Designing a minibinder for a NUMOD1 domain-containing protein

How does a small protein grip a surface that is partly polar and partly greasy? This site offers the edge of a beta strand, whose backbone needs hydrogen bond partners, beside hydrophobic side chains, a proline-containing loop and scattered charges. A binder has to displace water from it and make up for the hydrogen bonds that water supplied.

Our target is a NUMOD1 domain-containing DNA-binding protein from Mammaliicoccus, or possibly one domain of it. Every structure and every effect on binding here is computed, not measured.

The target sequence: MEFNITELNNLLKNYYKSKAEMARSLNISKSHLDKVLKGEGIGVKVIEGLKKECLIHNLEFAELTIPPKLILENQIVKSIEIIDSNNEVLASISSRDIIIKEGLDVLFNY

The starting binder, of 78 residues: MPRRRRRLSIRVIVEGGDTTQGEPTEEQMKELMKQVYEVYKFYIEAANSEEEKKKIKKQAKIFFALLKEIFKEMQEQQ

Here is the predicted structure of the unmutated complex.
């Protein structure tokens, strides 16, 4: 999983008084946090800690990440759309989201 | 179905402003399905909560069901 360094540093800047406070909240050393803020040393324990901190601050954890790119024929795909015979978009997917037309989930009997 | 026309089709939008001019081949569809699965795994890994994961799983179920229907129709039409 790849992380957005700018957004990691924004998390520190906006929600903590100091690196020491953020490190305590993540239950890691300050020196380890210095690596994390460079996008390094981010394993499972740090990821779970960041998710908990995001929940506490009402933030989306995915905003701290760089999603994988969709690639077809050596081109970056912005989105994939499924359309009906009337050219209406029923569903789409991108690196950022999945969008399903309202009401379609009823037809699949959830 | 009384009509011979496909009910569903796929449009791939690429960076650079162009829409792909034709429908994907069967081989391209297999590649798209693989890549969509990788993006789905990322969404699950990046989710904050079990509730968010459940929502993503529901959406993905529908998307993959639609993809499979299109792929099945492509194979039947030869």
């Amino acid at each position: 999983m790849e992380f957005n360094i700018t957004e990691l540093n924004n998390l520190l800047k906006n929600y903590y008084k100091s690196k020491a406070e953020m490190a305590r909240s993540l239950n890691i050393s300050k020196s380890h946090l210095d690596k994390v803020l460079k996008g390094e040393g981010i394993g499972v324990k740090v990821i779970e800690g960041l998710k908990k901190e995001c929940l506490i601050h009402n933030l989306e954890f995915a905003e701290l990440t760089i999603p994988p790119k969709l690639i077809l024929e050596n081109q970056i795909v912005k989105s994939i759309e499924i359309i009906d015979s009337n050219n209406e978009v029923l569903a789409s997917i991108s690196s950022r989201d999945i969008i399903i037309k309202e009401g379609l989930d009823v037809l699949f009997n959830y | 179905m009384p009509r011979r026309r496909r009910r569903l089709s796929i449009r791939v939008i690429v960076e650079g402003g162009d829409t792909t001019q034709g429908e994907p081949t069967e081989e391209q569809m297999k590649e798209l399905m693989k890549q969509v699965y990788e993006v789905y795994k990322f969404y699950i890994e990046a989710a904050n909560s079990e509730e968010e994961k459940k929502k993503i799983k529901k959406q993905a179920k529908i998307f993959f069901a639609l993809l499979k229907e299109i792929f099945k129709e492509m194979q039947e039409q030869q």

The binder pairs one strand with the target's and lays two helices across the neighbouring surface. Each round mutates the template, meaning the best binder so far, and only a predicted improvement is carried forward.

Round 1 combines p.Arg7Glu and p.Phe63Asp. Binder Arg7, in a loop, shares a backbone hydrogen bond with target Ser85, while Phe63, on the second helix, rests against target Ile82, Ala91, Ser92 and Ile93. The pair is predicted to be harmless, though no gain. Glu7 loses the hydrogen bond, and Asp63 keeps only target Ile93. Binder Leu66 and Leu67 pick up hydrophobic contacts, which may compensate.

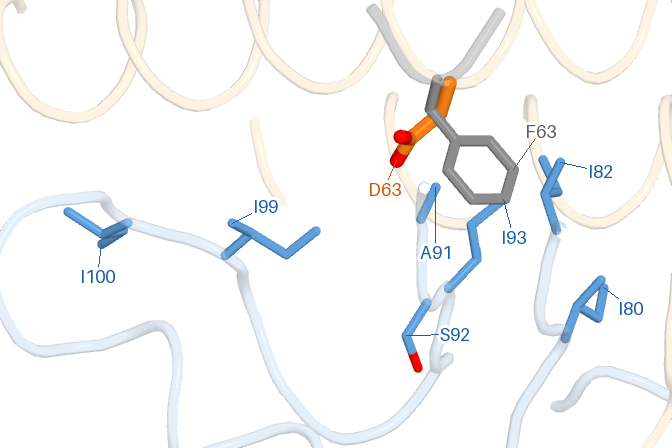
Here p.Phe63Asp appears near target Ile82, Ala91 and Ile93, with the old side chain gray, the new one orange and target residues blue. Dashes in these pictures mark polar contacts in a single prediction; the text follows the consensus of the predictions, so the two can differ.

Round 2 tries p.Arg7Lys, at that same backbone contact, and p.Ile56Val, where the second helix grazes target Ile98. Predicted binding is essentially unchanged. Both contacts persist, as we might expect of conservative swaps.

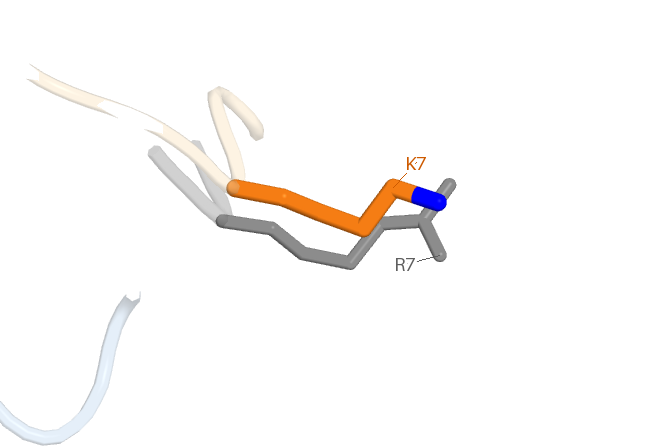
The mutation p.Arg7Lys, with no target residue near enough to draw.

Round 3 brings p.Asn48Asp and p.Gln59Arg. Binder Asn48, between the helices, touches target Leu55 and hydrogen bonds to the Phe61 backbone. Binder Gln59 lies against target Ile98 and Ile100, bonding to the former's backbone. The mutations are predicted to be harmless. Asp48 largely lets go, suggesting that its contacts are dispensable, and Arg59 does what the glutamine did.

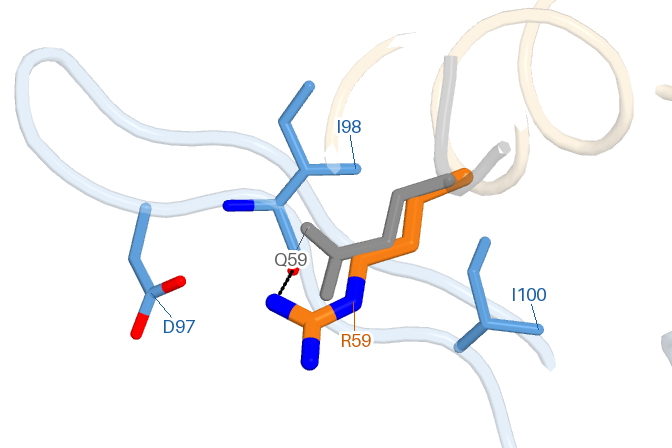
The mutation p.Gln59Arg beside target Asp97, Ile98 and Ile100.

In round 4 we have p.Thr19Gln and p.Phe42Trp. Binder Thr19, in a loop, has no lasting partner, while Phe42, on the first helix, meets target Met1, Thr65, Pro67 and Pro68. This pair is predicted to strengthen binding, and it enters the template. Trp42 keeps both prolines, reaches target Ala62 and hydrogen bonds to Thr65. Gln19 stays clear of the target, so the likelier cause is the indole, which offers a broader face and a donor that phenylalanine lacks.

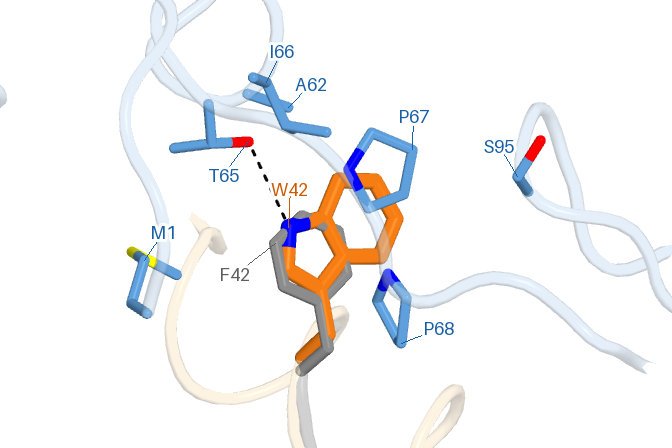
The mutation p.Phe42Trp among target Ala62, Thr65, Pro67 and Pro68.

Round 5 pairs p.Ile13Ala with p.Gln59Arg, seen earlier beside target Ile98. On the binder strand, Ile13 bonds to the backbone of target Lys78 and Ser79, and leans on Lys78 and Glu81. The combination is predicted to weaken binding. Ala13 keeps the backbone bonds but loses the side-chain packing. Since Arg59 holds its contacts and was tolerated before, the shortened side chain is the probable cost.

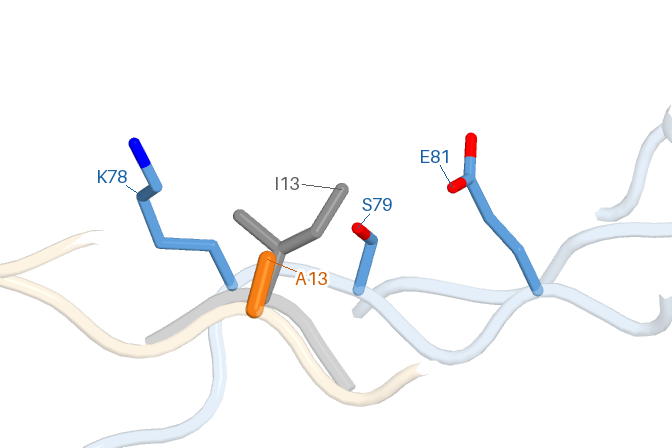
The mutation p.Ile13Ala opposite target Lys78, Ser79 and Glu81.

Round 6 makes p.Ile10His and p.Gln35Phe. Binder Ile10, on the strand, contacts target Ile80, and Gln35, on the first helix, touches target Leu70 and Ile71 and bonds to the Ile71 backbone. The result is predicted to be harmful. Phe35 spreads onto target Leu72, Val77 and Ile80 but gives up its hydrogen bond, while His10 loses Ile80. A polar ring in a greasy spot may be to blame, though the mutations are not separated.

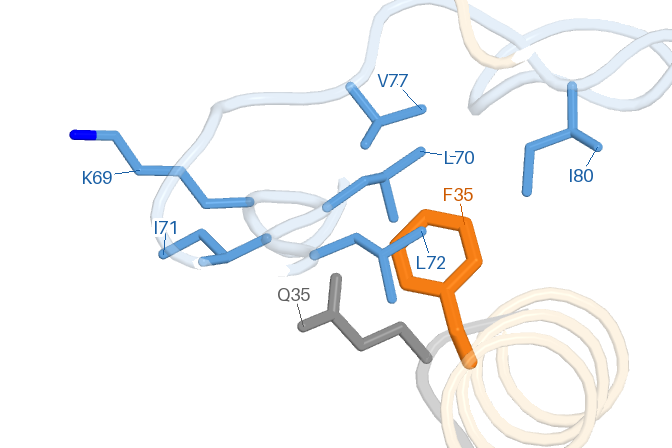
The mutation p.Gln35Phe with target Leu70, Ile71, Leu72, Val77 and Ile80.

Round 7 introduces p.Glu38Asn and p.Ile62Met. Binder Glu38 only brushes target Pro68, whereas Ile62, on the second helix, sits among target Ile100, Leu104, Asp105 and Phe108. Binding is predicted to weaken. Asn38 remains marginal, and Met62 loses Leu104 and Phe108, so a branched side chain plausibly fills this space better than a flexible one.

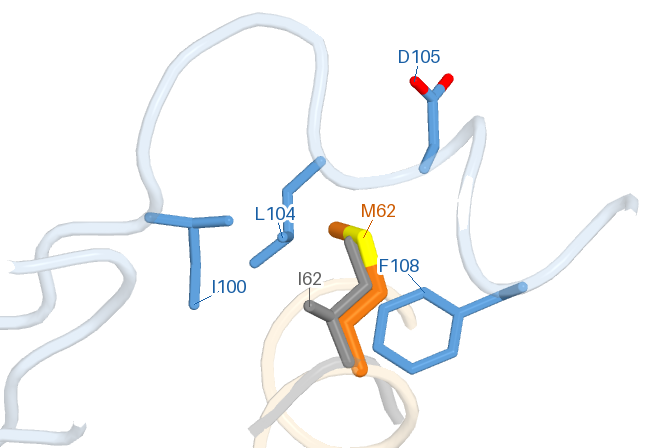
The mutation p.Ile62Met among target Ile100, Leu104, Asp105 and Phe108.

Round 8 changes neighbours on the first helix, with p.Val39Leu and p.Tyr40Ile. Binder Val39 touches target Leu70 and Ile93, and Tyr40 has no consistent contact. Together they are predicted to be helpful, and both join the template. Leu39 extends to target Pro68, Ile40 reaches target Ile93, and binder Tyr43 gains a hydrogen bond to the backbone of target Ser95. Fuller aliphatic packing is a reasonable explanation, but we cannot credit either mutation alone.

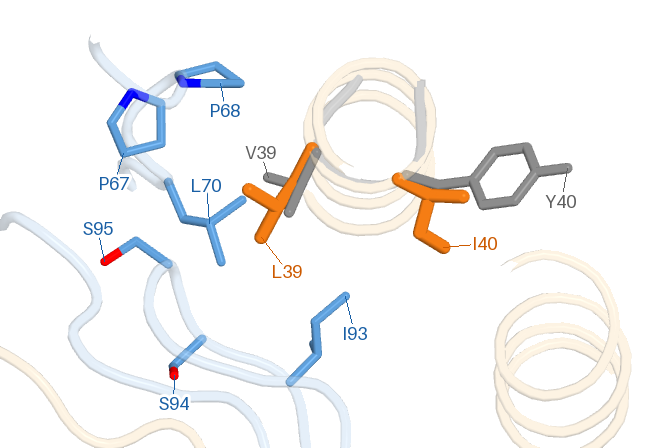
The mutations p.Val39Leu and p.Tyr40Ile near target Pro68, Leu70 and Ile93.

Round 9 repeats p.Arg7Lys, beside target Ser85, and adds p.Val14Lys, where the strand touches target Gln75. The predicted effect is neutral. Lys7 keeps its backbone bond, and Lys14 forms a salt bridge with target Glu73 and a hydrogen bond with Gln75. Such bonds may only repay the cost of shedding water.

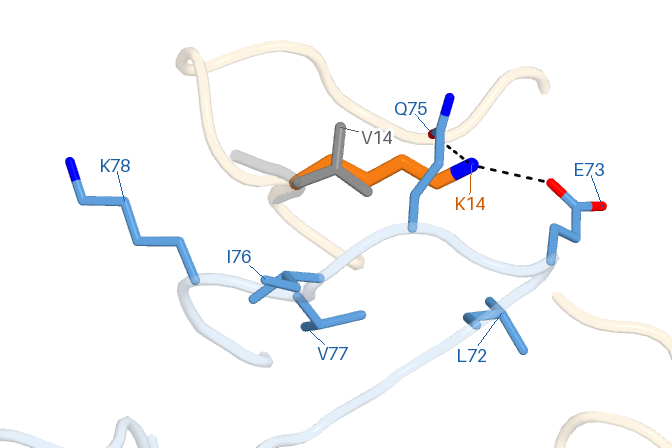
The mutation p.Val14Lys near target Glu73 and Gln75.

Round 10 applies p.Phe63His and p.Leu66Asp. Binder Phe63 now covers target Ile80, Ile82 and Ala91 through Ile93, and Leu66, a turn along, touches target Ile82 and Phe108. The pair is predicted to weaken binding greatly. His63 shifts to target Ile98 and Ile100, while Asp66 loses Ile82 and sits near the like charge of target Asp105. Position 63 accepted aspartate on an earlier template, so suspicion falls mainly on the charge at 66.

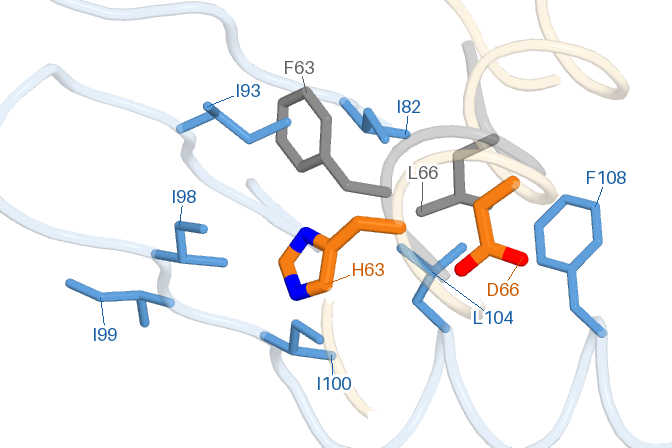
The mutations p.Phe63His and p.Leu66Asp with target Ile82, Ile98, Ile100 and Phe108.

For round 11, take p.Gln35Ser, at target Leu70 and Ile71, and p.Ala46Val, where the first helix meets target Ala62. They are predicted to be harmless. Ser35 bonds to the backbone of target Lys69 and Ile71, and Val46 adds target Met1, Phe61 and Thr65. The contacts do not explain why nothing is gained.

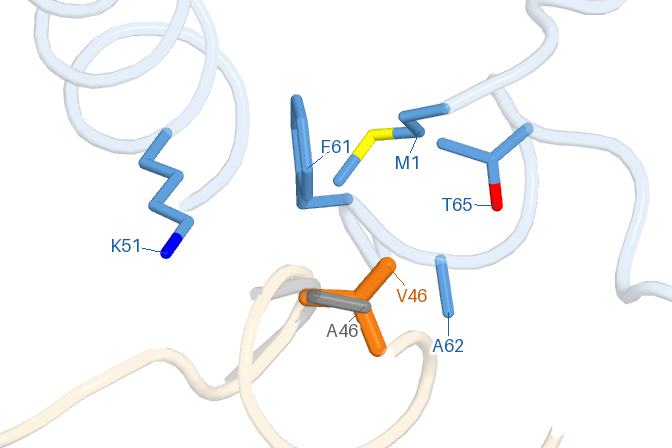
The mutation p.Ala46Val near target Met1, Phe61, Ala62 and Thr65.

Round 12 uses p.Leu8Arg and p.Gln35Arg. Binder Leu8, on the strand, skims target Ile82 through Asp84 and Leu90, and Gln35 holds the backbone of target Ile71. Predicted binding stays about level. Arg8 settles against target Leu90, while Arg35 nearly disengages. The glutamine's bond thus seems optional, which points to His10 as the likelier trouble in round 6.

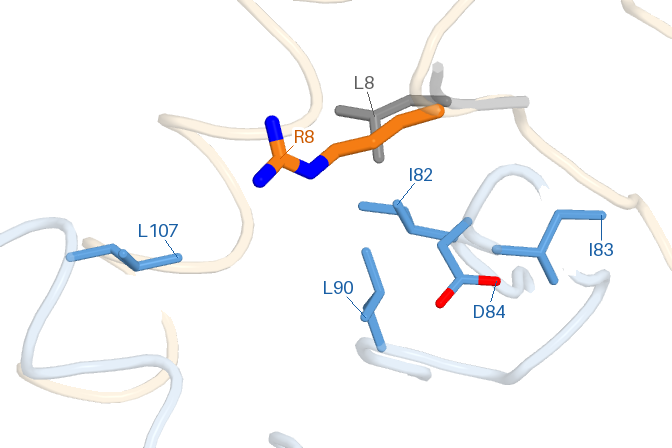
The mutation p.Leu8Arg beside target Ile82, Asp84 and Leu90.

Round 13 tests p.Glu45Arg and p.Phe63Met. Binder Glu45 touches target Met1 and bonds through its backbone to Lys51, and binder Phe63 occupies the patch around target Ile93. This pair is predicted to be harmless. Arg45 keeps both contacts despite the reversed charge, and Met63 retains target Ala91 through Ile93, so a ring appears unnecessary there.

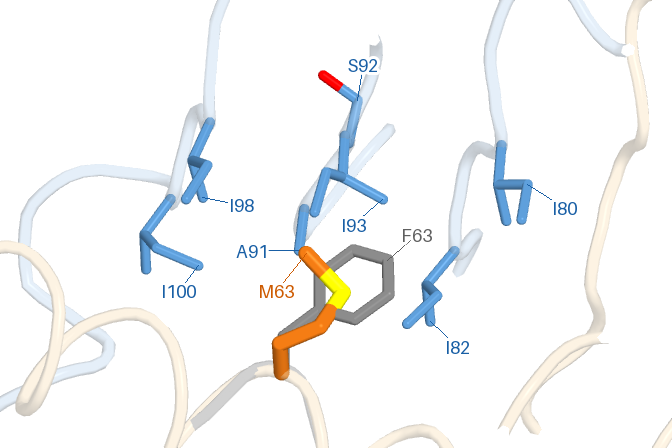
The mutation p.Phe63Met with target Ile80, Ile82, Ala91, Ser92 and Ile93.

Round 14 revisits the lightly engaged binder Leu8 with p.Leu8Tyr, and the contact with target Met1 and Lys51 with p.Glu45Asp. Binding is predicted to hold steady. Tyr8 rests on target Leu90, and Asp45 loses Met1 but keeps its backbone bond. Neither side chain seems to bear much load.

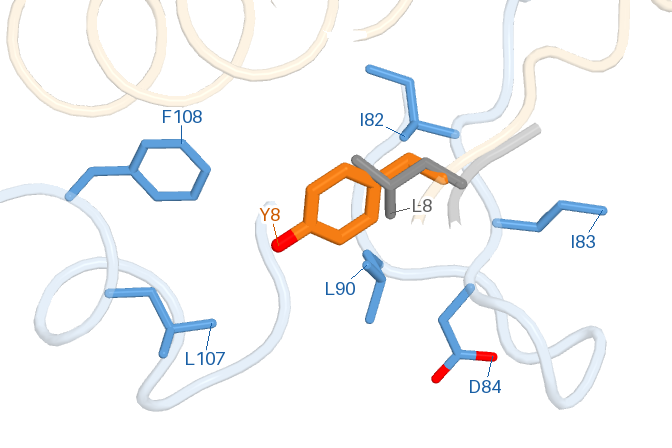
The mutation p.Leu8Tyr near target Asp84, Leu90 and Phe108.

Round 15 consists of p.Val36Phe and p.Ile56Phe. Binder Val36, on the first helix, contacts target Ile93, and Ile56 just reaches target Ile98. The mutations are predicted to be harmful. Each ring keeps the same partner, but binder Tyr43 loses its bond to the backbone of target Ser95. The added bulk may disturb the fit, although the contacts leave the cause unclear.

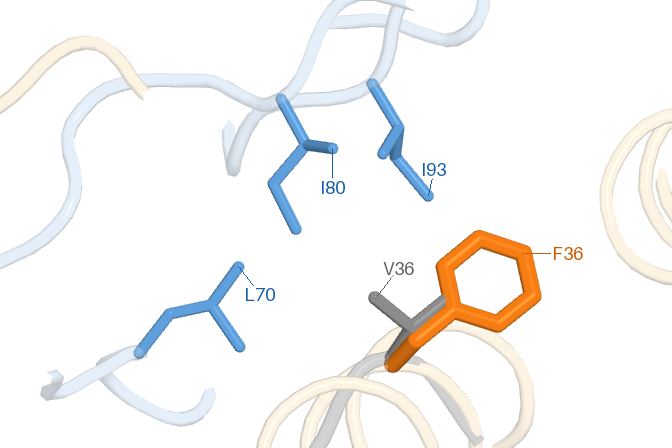
The mutation p.Val36Phe with target Leu70, Ile80 and Ile93.

Round 16 makes p.Gln28Arg and p.Trp42Met. Binder Gln28, early in the first helix, touches target Leu72 and hydrogen bonds to Glu73, while binder Trp42 spans target Ala62, Thr65, Pro67 and Pro68. Binding is predicted to weaken sharply. Arg28 gains a salt bridge to Glu73 but loses Leu72, and Met42 keeps only Pro68. Read alongside round 4, this suggests that the indole matters, though Arg28 may share the blame.

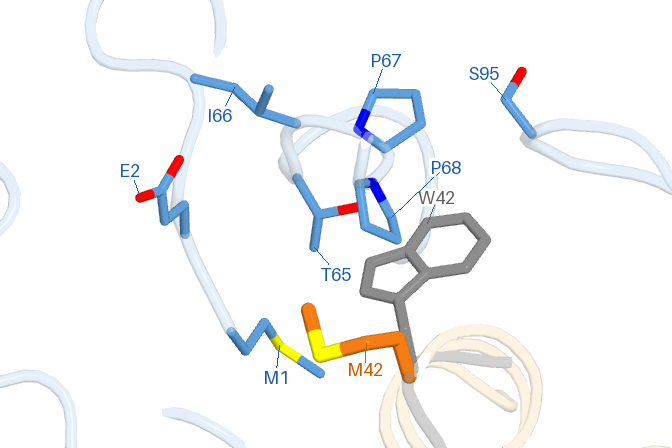
The mutation p.Trp42Met beside target Thr65, Pro67 and Pro68.

Round 17 combines p.Arg7Met, at the backbone bond to target Ser85, with p.Lys61Arg, at a second-helix position lacking a stable partner. The pair is predicted to be harmless. Met7 keeps the bond and also leans on Ser85, and Arg61 remains free. Side-chain identity seems to matter little at position 7.

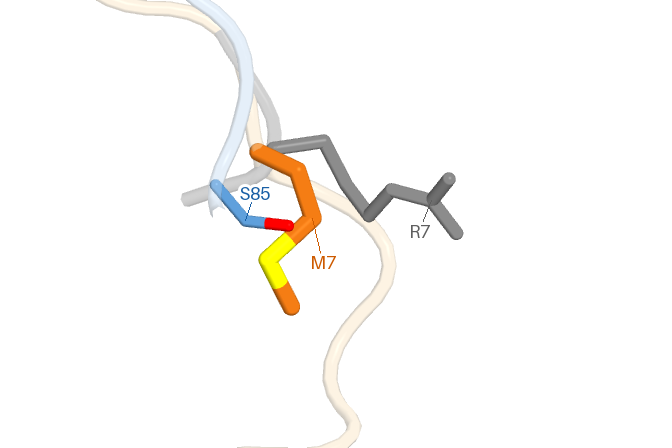
The mutation p.Arg7Met next to target Ser85.

Round 18 joins p.Ile13Lys, where the strand lies against target Lys78 and Glu81, to p.Gln35Ser, at target Leu70 and Ile71. No real change in binding is predicted. Both keep their bonds to the target backbone, and Lys13 trades packing for a salt bridge with Glu81, perhaps a compensation that alanine could not offer.

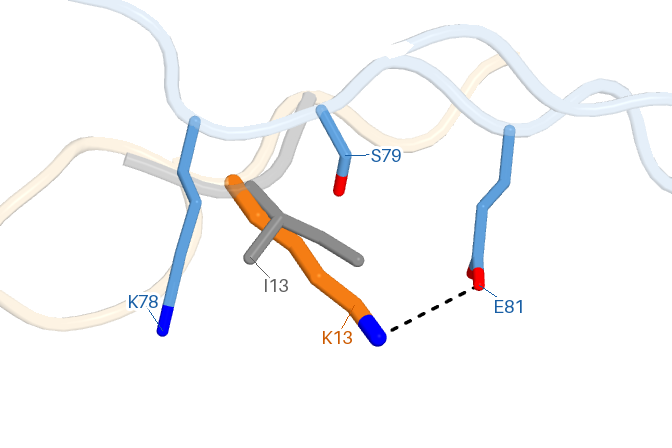
The mutation p.Ile13Lys opposite target Lys78, Ser79 and Glu81.

The best design is therefore the template from round 8, carrying p.Thr19Gln, p.Val39Leu, p.Tyr40Ile and p.Phe42Trp. It is predicted to bind far better than the starting design, and its interface is modelled with confidence.

Its sequence: MPRRRRRLSIRVIVEGGDQTQGEPTEEQMKELMKQVYELIKWYIEAANSEEEKKKIKKQAKIFFALLKEIFKEMQEQQ

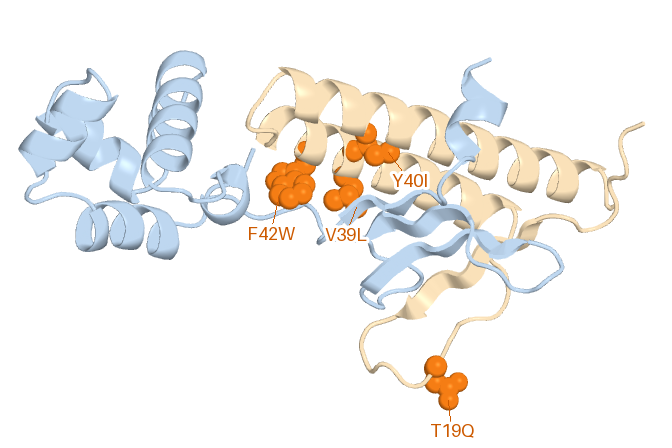
The whole final complex, with the target pale blue, the binder pale orange and side chains that differ from the start as orange spheres.

So what does this target want? The predictions favor a binder strand paired along target Ile76 to Ser85, with a hydrophobic residue at binder position 10 and a side chain at 13 long enough to engage target Glu81. On the first helix they favor tryptophan at 42, against target Thr65, Pro67 and Pro68, and aliphatic residues at 36, 39 and 40, around target Ile93. On the second they favor isoleucine at 62 and leucine at 66, facing target Phe108. Binder Tyr43 bonds to the target backbone from Ser94 to Asp97, though no round tests its replacement.

Binder positions 7, 8, 14, 45 and 59 look permissive, as do 35 and 63 for some substitutions, and new salt bridges bring no predicted gain. Because mutations come in pairs, individual blame remains an inference, but the predictions argue against histidine at 10, alanine at 13, methionine at 42 or 62, and phenylalanines at 36 and 56 together. They also argue against a negative charge at 66, on a greasy surface beside target Asp105.